Biochemist: A greasy isoleucine sits among the acidic residues of a loop in our target, a class V aminotransferase from Litoreibacter. The binder is an antibody Fv, with VH and VL each numbered sequentially.

The target sequence is: MITPTKMTADISICAQPSARDVGLIHTLGFKSILCNRPDGEAIDQSLYEEMRQAAAYSGLKAAYLPIGQDGPTEADVEKLAELVRTLPRPILAYCETGDRCERLINAMMASEV

The starting design is: VH: QVQLQESGPGLVKPSETLSLTCTVSGFSMSSTGNHWVRQAPGKGLEWLGVILGTGNTHYNTPFTSRLTISVDTSKNQFSLKLSSVTAADTAVYYCARQSFGGLDHWGQGTLVTVSS VL: EIVLTQSPDFQSVTPKEKVTITCRASQSVDDYLHWYQQKPDQSPKLLIKHATELQSGIPSRFSGSGSGTDFTLTINSLEAEDAATYYCQQTYGKTATFGQGTKLEIK

Structural biologist: The structures are computed rather than measured, so every effect on binding I describe is a prediction.

Biochemist: Does VH N56→T, in CDR-H2, make this binder stickier to the target?

Structural biologist: The starting design has no reliable placement, so I can't say what VH N56 touches. The mutant is predicted to be less sticky. Its placement is also uncertain, leaving no contacts to explain the drop, and the start remains the running best.

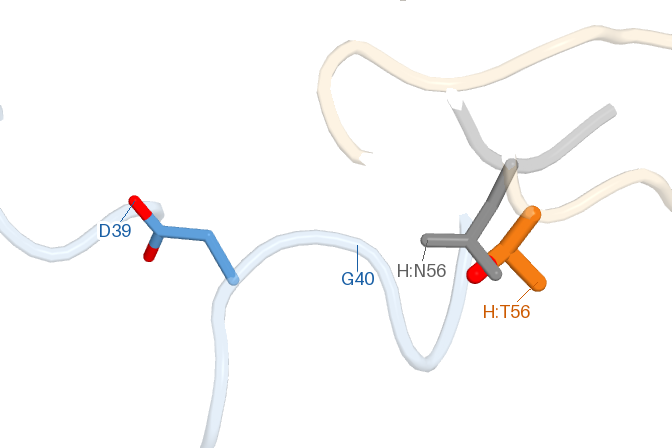
VH N56→T near target D39 and G40, with the old side chain gray, the new one orange and target residues blue. Here and below, any dashes link polar atoms that lie close in one sampled model; the text goes by what most predictions agree on, which may be fewer bonds.

Biochemist: What would VL A96→F, in CDR-L3, do to target engagement?

Structural biologist: The alanine's partners are likewise unknown, and the prediction is weaker engagement. Phenylalanine adds considerable bulk, but without a trustworthy pose I can't blame a clash. The alanine stays.

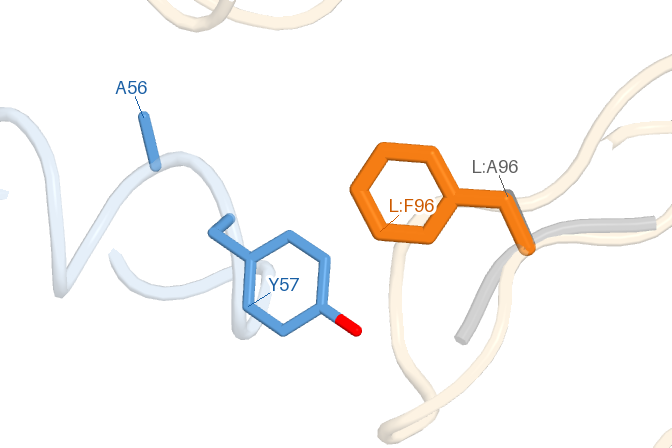
VL A96→F near target A56 and Y57, with the old binder laid onto the new pose.

Biochemist: Is it true that VH T54→N/S99→F, in CDR-H2 and CDR-H3, would leave binding unaffected?

Structural biologist: Neither old residue has contacts I can assign. But no, predicted binding rises sharply, and this becomes the running best. The binder now takes a definite position. VH N54 hydrogen-bonds to the backbone of target D39, while VH F99 lies against target E49, E50 and Q53 on a helix. Those side chains have polar tips but hydrocarbon stems, which probably suit an aromatic ring. The changes arrive together, so neither gets sole credit.

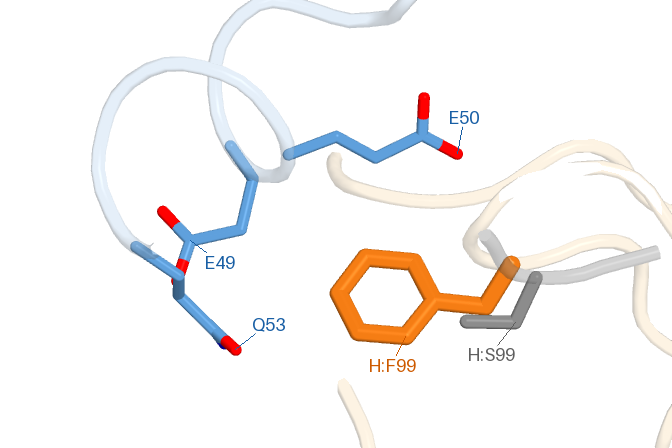
VH S99→F with target E49, E50 and Q53.

Biochemist: How does VL Y32→R/T91→I alter the interaction?

Structural biologist: VL Y32, in CDR-L1, rests against target D44. VL T91, in CDR-L3, touches target I43 and shares a backbone hydrogen bond with D44. The modelled interaction is diminished, so neither change is kept. The arginine forms a salt bridge with target D44 and the isoleucine still meets I43, but the backbone bond disappears. So do bonds from VH N56 and H58 to the backbone of target D39 and G40. The charge pair may not repay a poorer fit along the loop.

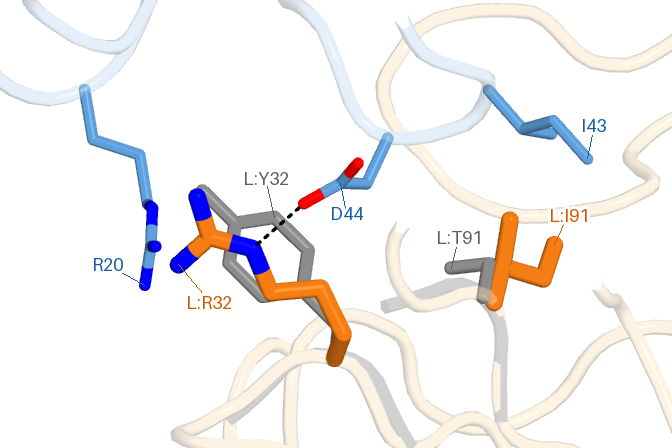
VL Y32→R/T91→I with target R20, I43 and D44.

Biochemist: Does VH S31→N/VL Y32→N make the binder stickier?

Structural biologist: VH S31, in CDR-H1, touches target E49, and the tyrosine lies against target D44. Yes, it is predicted to be stickier, and both changes carry forward. Each asparagine keeps its predecessor's partner, while VH L52 loses touch with target L47. The contacts don't explain the gain, though a small amide may suit these acidic surroundings.

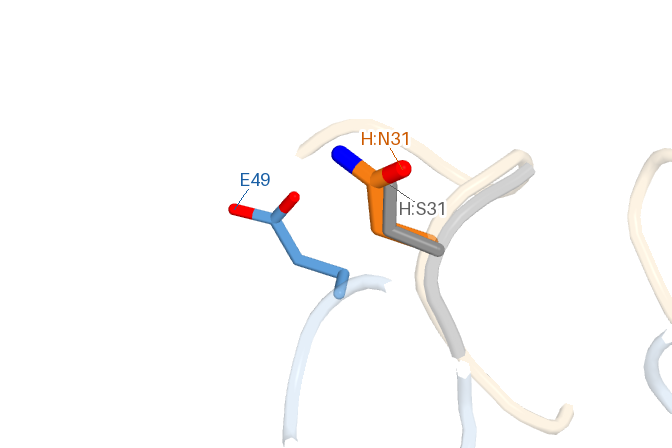
VH S31→N with target E49.

Biochemist: Predict the consequence of VH T32→A/VL G93→R for engagement.

Structural biologist: VH T32, in CDR-H1, only grazes target L47, and VL G93, in CDR-L3, bonds backbone to backbone with target I43. Expect weaker engagement, so the running best stands. VL R93 keeps that bond and adds one from its backbone to target D44, and VL H50 and E53 gain contacts with target R20. However, VH N56 and H58 lose their bonds to the target loop, suggesting that the VL gains come at VH's expense.

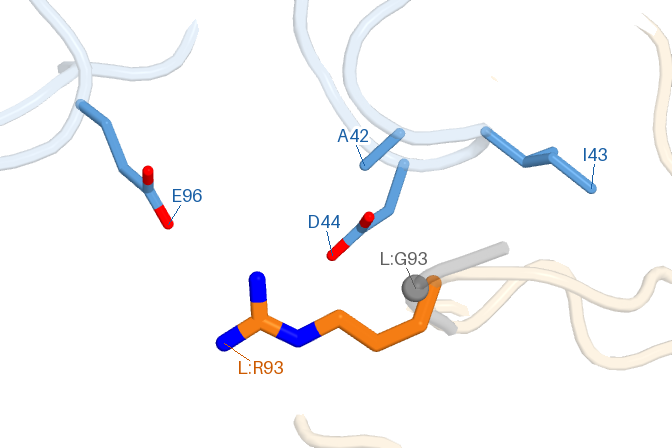
VL G93→R with target A42, I43, D44 and E96.

Biochemist: VL N32 sits against target D44. Is it true that reversing that change alone, VL N32→Y, would leave binding unaffected?

Structural biologist: No, computed binding drops, so the asparagine stays. Tyrosine still touches target D44, but that residue's backbone bond shifts from VL T91 to VL G93, and VH N56 loses its bond to target D39. Perhaps the larger ring nudges the loop out of position. This isolates a benefit of VL N32, while the value of VH N31 remains open.

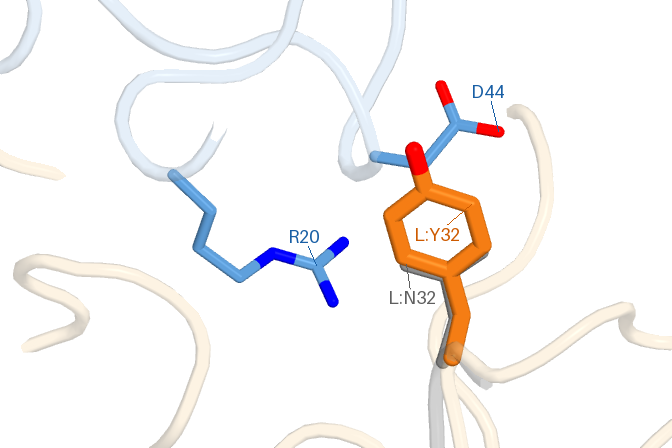
VL N32→Y with target R20 and D44.

Biochemist: How is the interaction altered by VH N31→Y/F100→M?

Structural biologist: VH N31 touches target E49. VH F100, in CDR-H3, nestles against target A19, E50 and Q53, and its backbone bonds to E50. The predicted interaction is greatly diminished, and the mutant is set aside. The tyrosine still meets target E49, but methionine retains only the contacts with E50, and VL N32 parts from target D44. A flexible chain probably bridges the helices less well than a broad ring, although the tyrosine could share the blame.

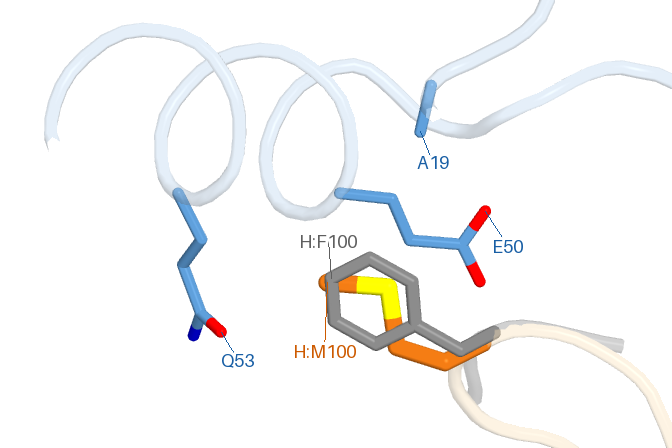
VH F100→M with target A19, E50 and Q53.

Biochemist: Both CDR-H3 phenylalanines lean on target E50 and Q53. Does VH F99→N/F100→Y make the binder stickier?

Structural biologist: No, far less sticky in the prediction, so both are retained. VH N99 finds no lasting partner, and VH Y100 instead touches and hydrogen-bonds to target R20. VH N31 also loses target E49, and VH Q98 its bond to the backbone of target I43. The new polar contact seems a poor exchange for covering the helix.

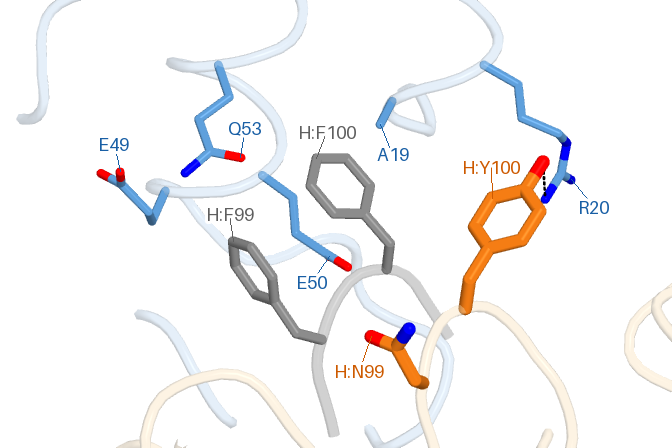
VH F99→N/F100→Y with target A19, R20, E49, E50 and Q53.

Biochemist: What do you predict for engagement with VL Y92→H, in CDR-L3?

Structural biologist: The tyrosine just brushes target D44. Probably no real change in engagement, and the running best stays as it is. Histidine makes equally faint contact, so presumably neither ring contributes much.

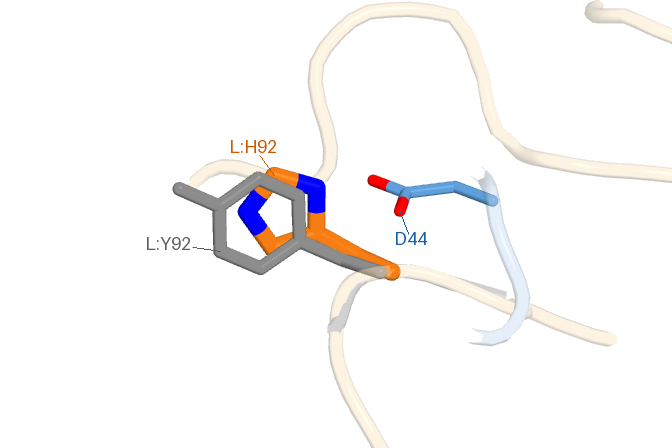
VL Y92→H with target D44.

Biochemist: Would VH F99→Y/VL T95→S leave binding unaffected?

Structural biologist: VH F99 covers target E49, E50 and Q53, whereas VL T95, in CDR-L3, hardly reaches target I43. No, predicted binding drops steeply, and neither change is kept. The serine remains marginal, while the tyrosine trades the ring's packing for a hydrogen bond to target Q53. VH N56 also loses its bond to target D39. I suspect the added hydroxyl keeps the ring from settling, though this pair doesn't isolate it.

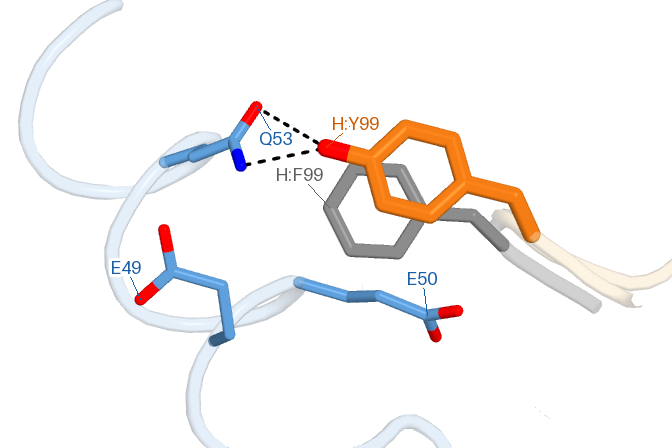
VH F99→Y with target E49, E50 and Q53.

Biochemist: VH F100 spans target A19, E50 and Q53, and VL G93 pairs with the backbone of target I43. How does VH F100→T/VL G93→Y alter the interaction?

Structural biologist: It is greatly diminished in the model, so the running best holds. VL Y93 keeps the backbone pairing, touches target A42 and bonds through its backbone to target D44. But threonine reaches only target E50, and neighbouring VH F99 comes away from E49 and E50. That suggests the adjacent phenylalanines help position each other.

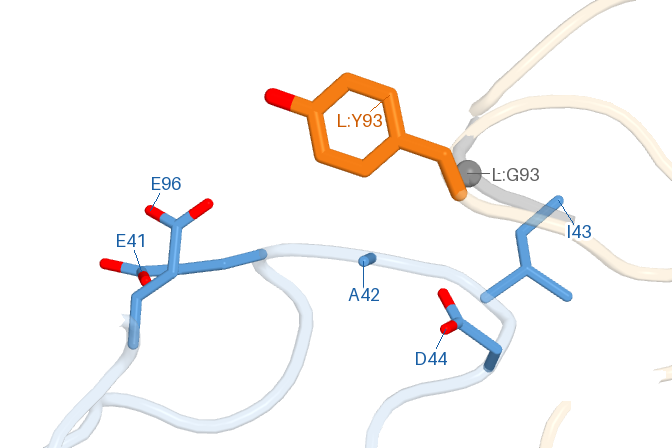
VL G93→Y with target E41, A42, I43, D44 and E96.

Biochemist: With VH N31 beside target E49, and VH F100 on that same patch, does VH N31→K/F100→N make the binder stickier?

Structural biologist: No, it is expected to be less sticky and isn't carried forward. Lysine touches target E49 without forming a salt bridge, and VH N100 keeps only its backbone bond to target E50. Losing the ring's packing is again a plausible cost, but I can't separate it from the lysine's effect.

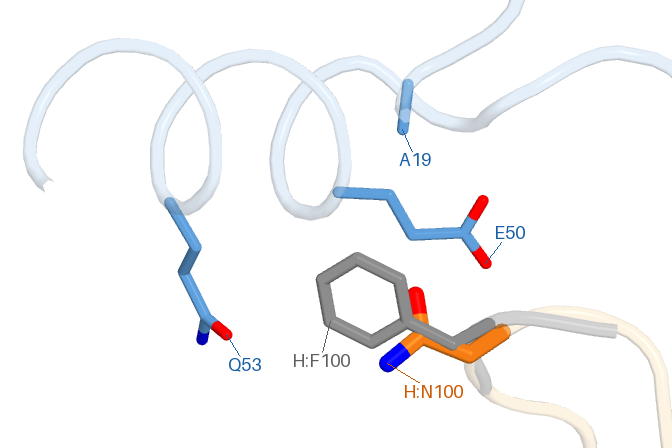
VH F100→N with target A19, E50 and Q53.

Biochemist: Predict the consequence of VH L52→Y, in CDR-H2, for engagement.

Structural biologist: The leucine rests on target G40. The prediction is much stronger engagement, making this the running best. Tyrosine keeps that contact and extends to target L47, while VH N56 also settles against G40. Glycine has no side chain, so a flat ring can lie close to its backbone, and this one appears long enough to cover the nearby hydrophobic leucine too. As the only change, it earns the credit.

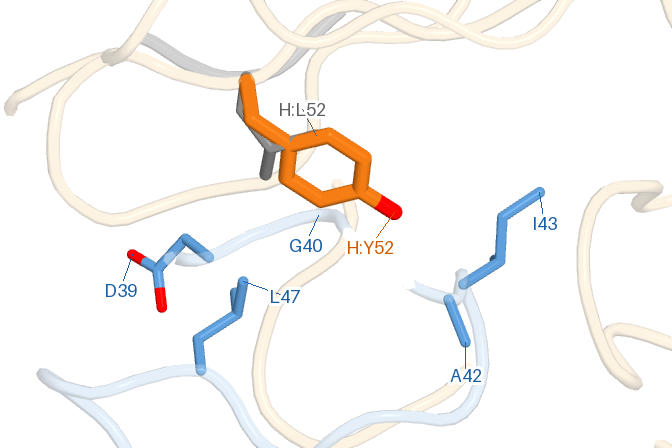
VH L52→Y with target D39, G40, A42, I43 and L47.

Biochemist: So VH Y52 covers target G40 and L47, and VH F99 covers target E49, E50 and Q53. Is it true that VH Y52→A/F99→Y would leave binding unaffected?

Structural biologist: No, modelled binding drops, and the running best is unchanged. Alanine only skims target D39 and G40, and VH Y99 again swaps packing for a bond to target Q53. VH H58 gains a bond to the backbone of target E41, and VL A96 meets target I43, but these apparently can't replace the lost ring contacts.

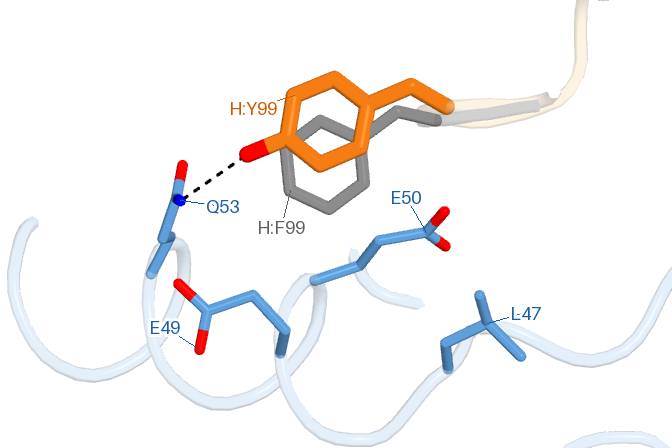
VH F99→Y with target L47, E49, E50 and Q53.

Biochemist: VL T95 is only in glancing contact with target I43. How does VL T95→I alter the interaction?

Structural biologist: It leaves the predicted interaction essentially unaltered, so threonine stays. Isoleucine also just grazes target I43, and VH H58 loses its contact with that residue. This position is probably too peripheral for extra hydrophobicity to help.

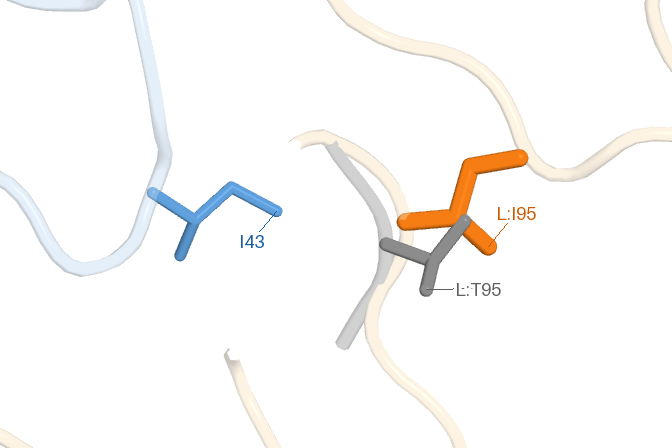
VL T95→I with target I43.

Biochemist: Does VH N56→H make the binder stickier?

Structural biologist: The asparagine hydrogen-bonds to the backbone of target D39 and lies against G40. No, the mutant is predicted to be about equally sticky, and asparagine is retained. Histidine reproduces those contacts, probably because a ring nitrogen can stand in for the amide as a hydrogen-bond donor.

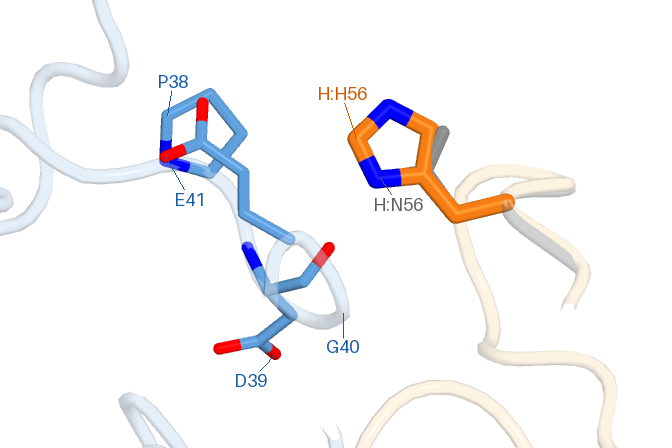
VH N56→H with target P38, D39, G40 and E41.

Biochemist: Which design comes out best overall?

Structural biologist: The one carrying VH S31→N/L52→Y/T54→N/S99→F and VL Y32→N. Its predicted binding is far better than the start's, and its interface is modelled with confidence.

Its sequence is: VH: QVQLQESGPGLVKPSETLSLTCTVSGFSMSNTGNHWVRQAPGKGLEWLGVIYGNGNTHYNTPFTSRLTISVDTSKNQFSLKLSSVTAADTAVYYCARQFFGGLDHWGQGTLVTVSS VL: EIVLTQSPDFQSVTPKEKVTITCRASQSVDDNLHWYQQKPDQSPKLLIKHATELQSGIPSRFSGSGSGTDFTLTINSLEAEDAATYYCQQTYGKTATFGQGTKLEIK

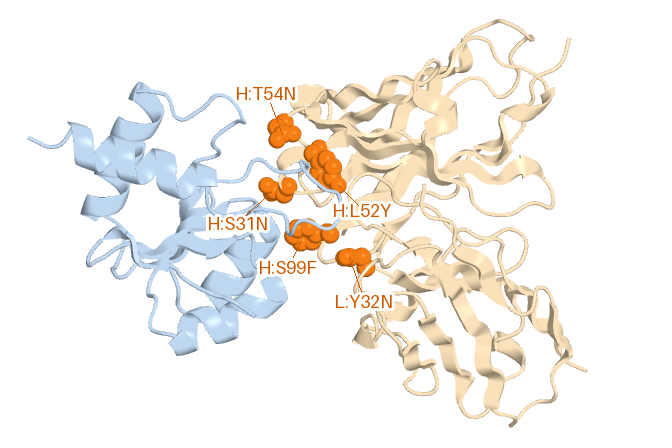
The whole final complex, with the target pale blue, the binder pale orange and side chains that differ from the start as orange spheres.

Biochemist: What does this target want from a binder, then?

Structural biologist: The predictions favor aromatic packing, despite the site's acidity. That means phenylalanines at VH 99 and 100, together covering target A19, E49, E50 and Q53, and tyrosine at VH 52 across target G40 and L47. The tyrosine's benefit is isolated, while the case for the phenylalanines rests on paired changes.

They also favor hydrogen bonds to the target loop's backbone. VH N54 and N56 bond to target D39, with histidine serving about as well at VH 56. VH H58 bonds to target G40, VH Q98 and VL G93 to target I43, and VL T91 to target D44. The side chain of target I43 sits against VH W47, V50 and H58 and VL T91. Asparagine is preferred to tyrosine at VL 32, and VL D31 and E53 form salt bridges with target R20, though no mutant tests those.

Biochemist: And what should a designer avoid?

Structural biologist: The predictions disfavor mutants with smaller or more polar residues at VH 99 and 100, even tyrosine. Adding positive charge is no shortcut, since every mutant introducing arginine or lysine fares worse, albeit alongside another change. The changes tried alone at VL 92 and 95 offer little. The favored designs keep their rings against the target and preserve the hydrogen bonds along its loop.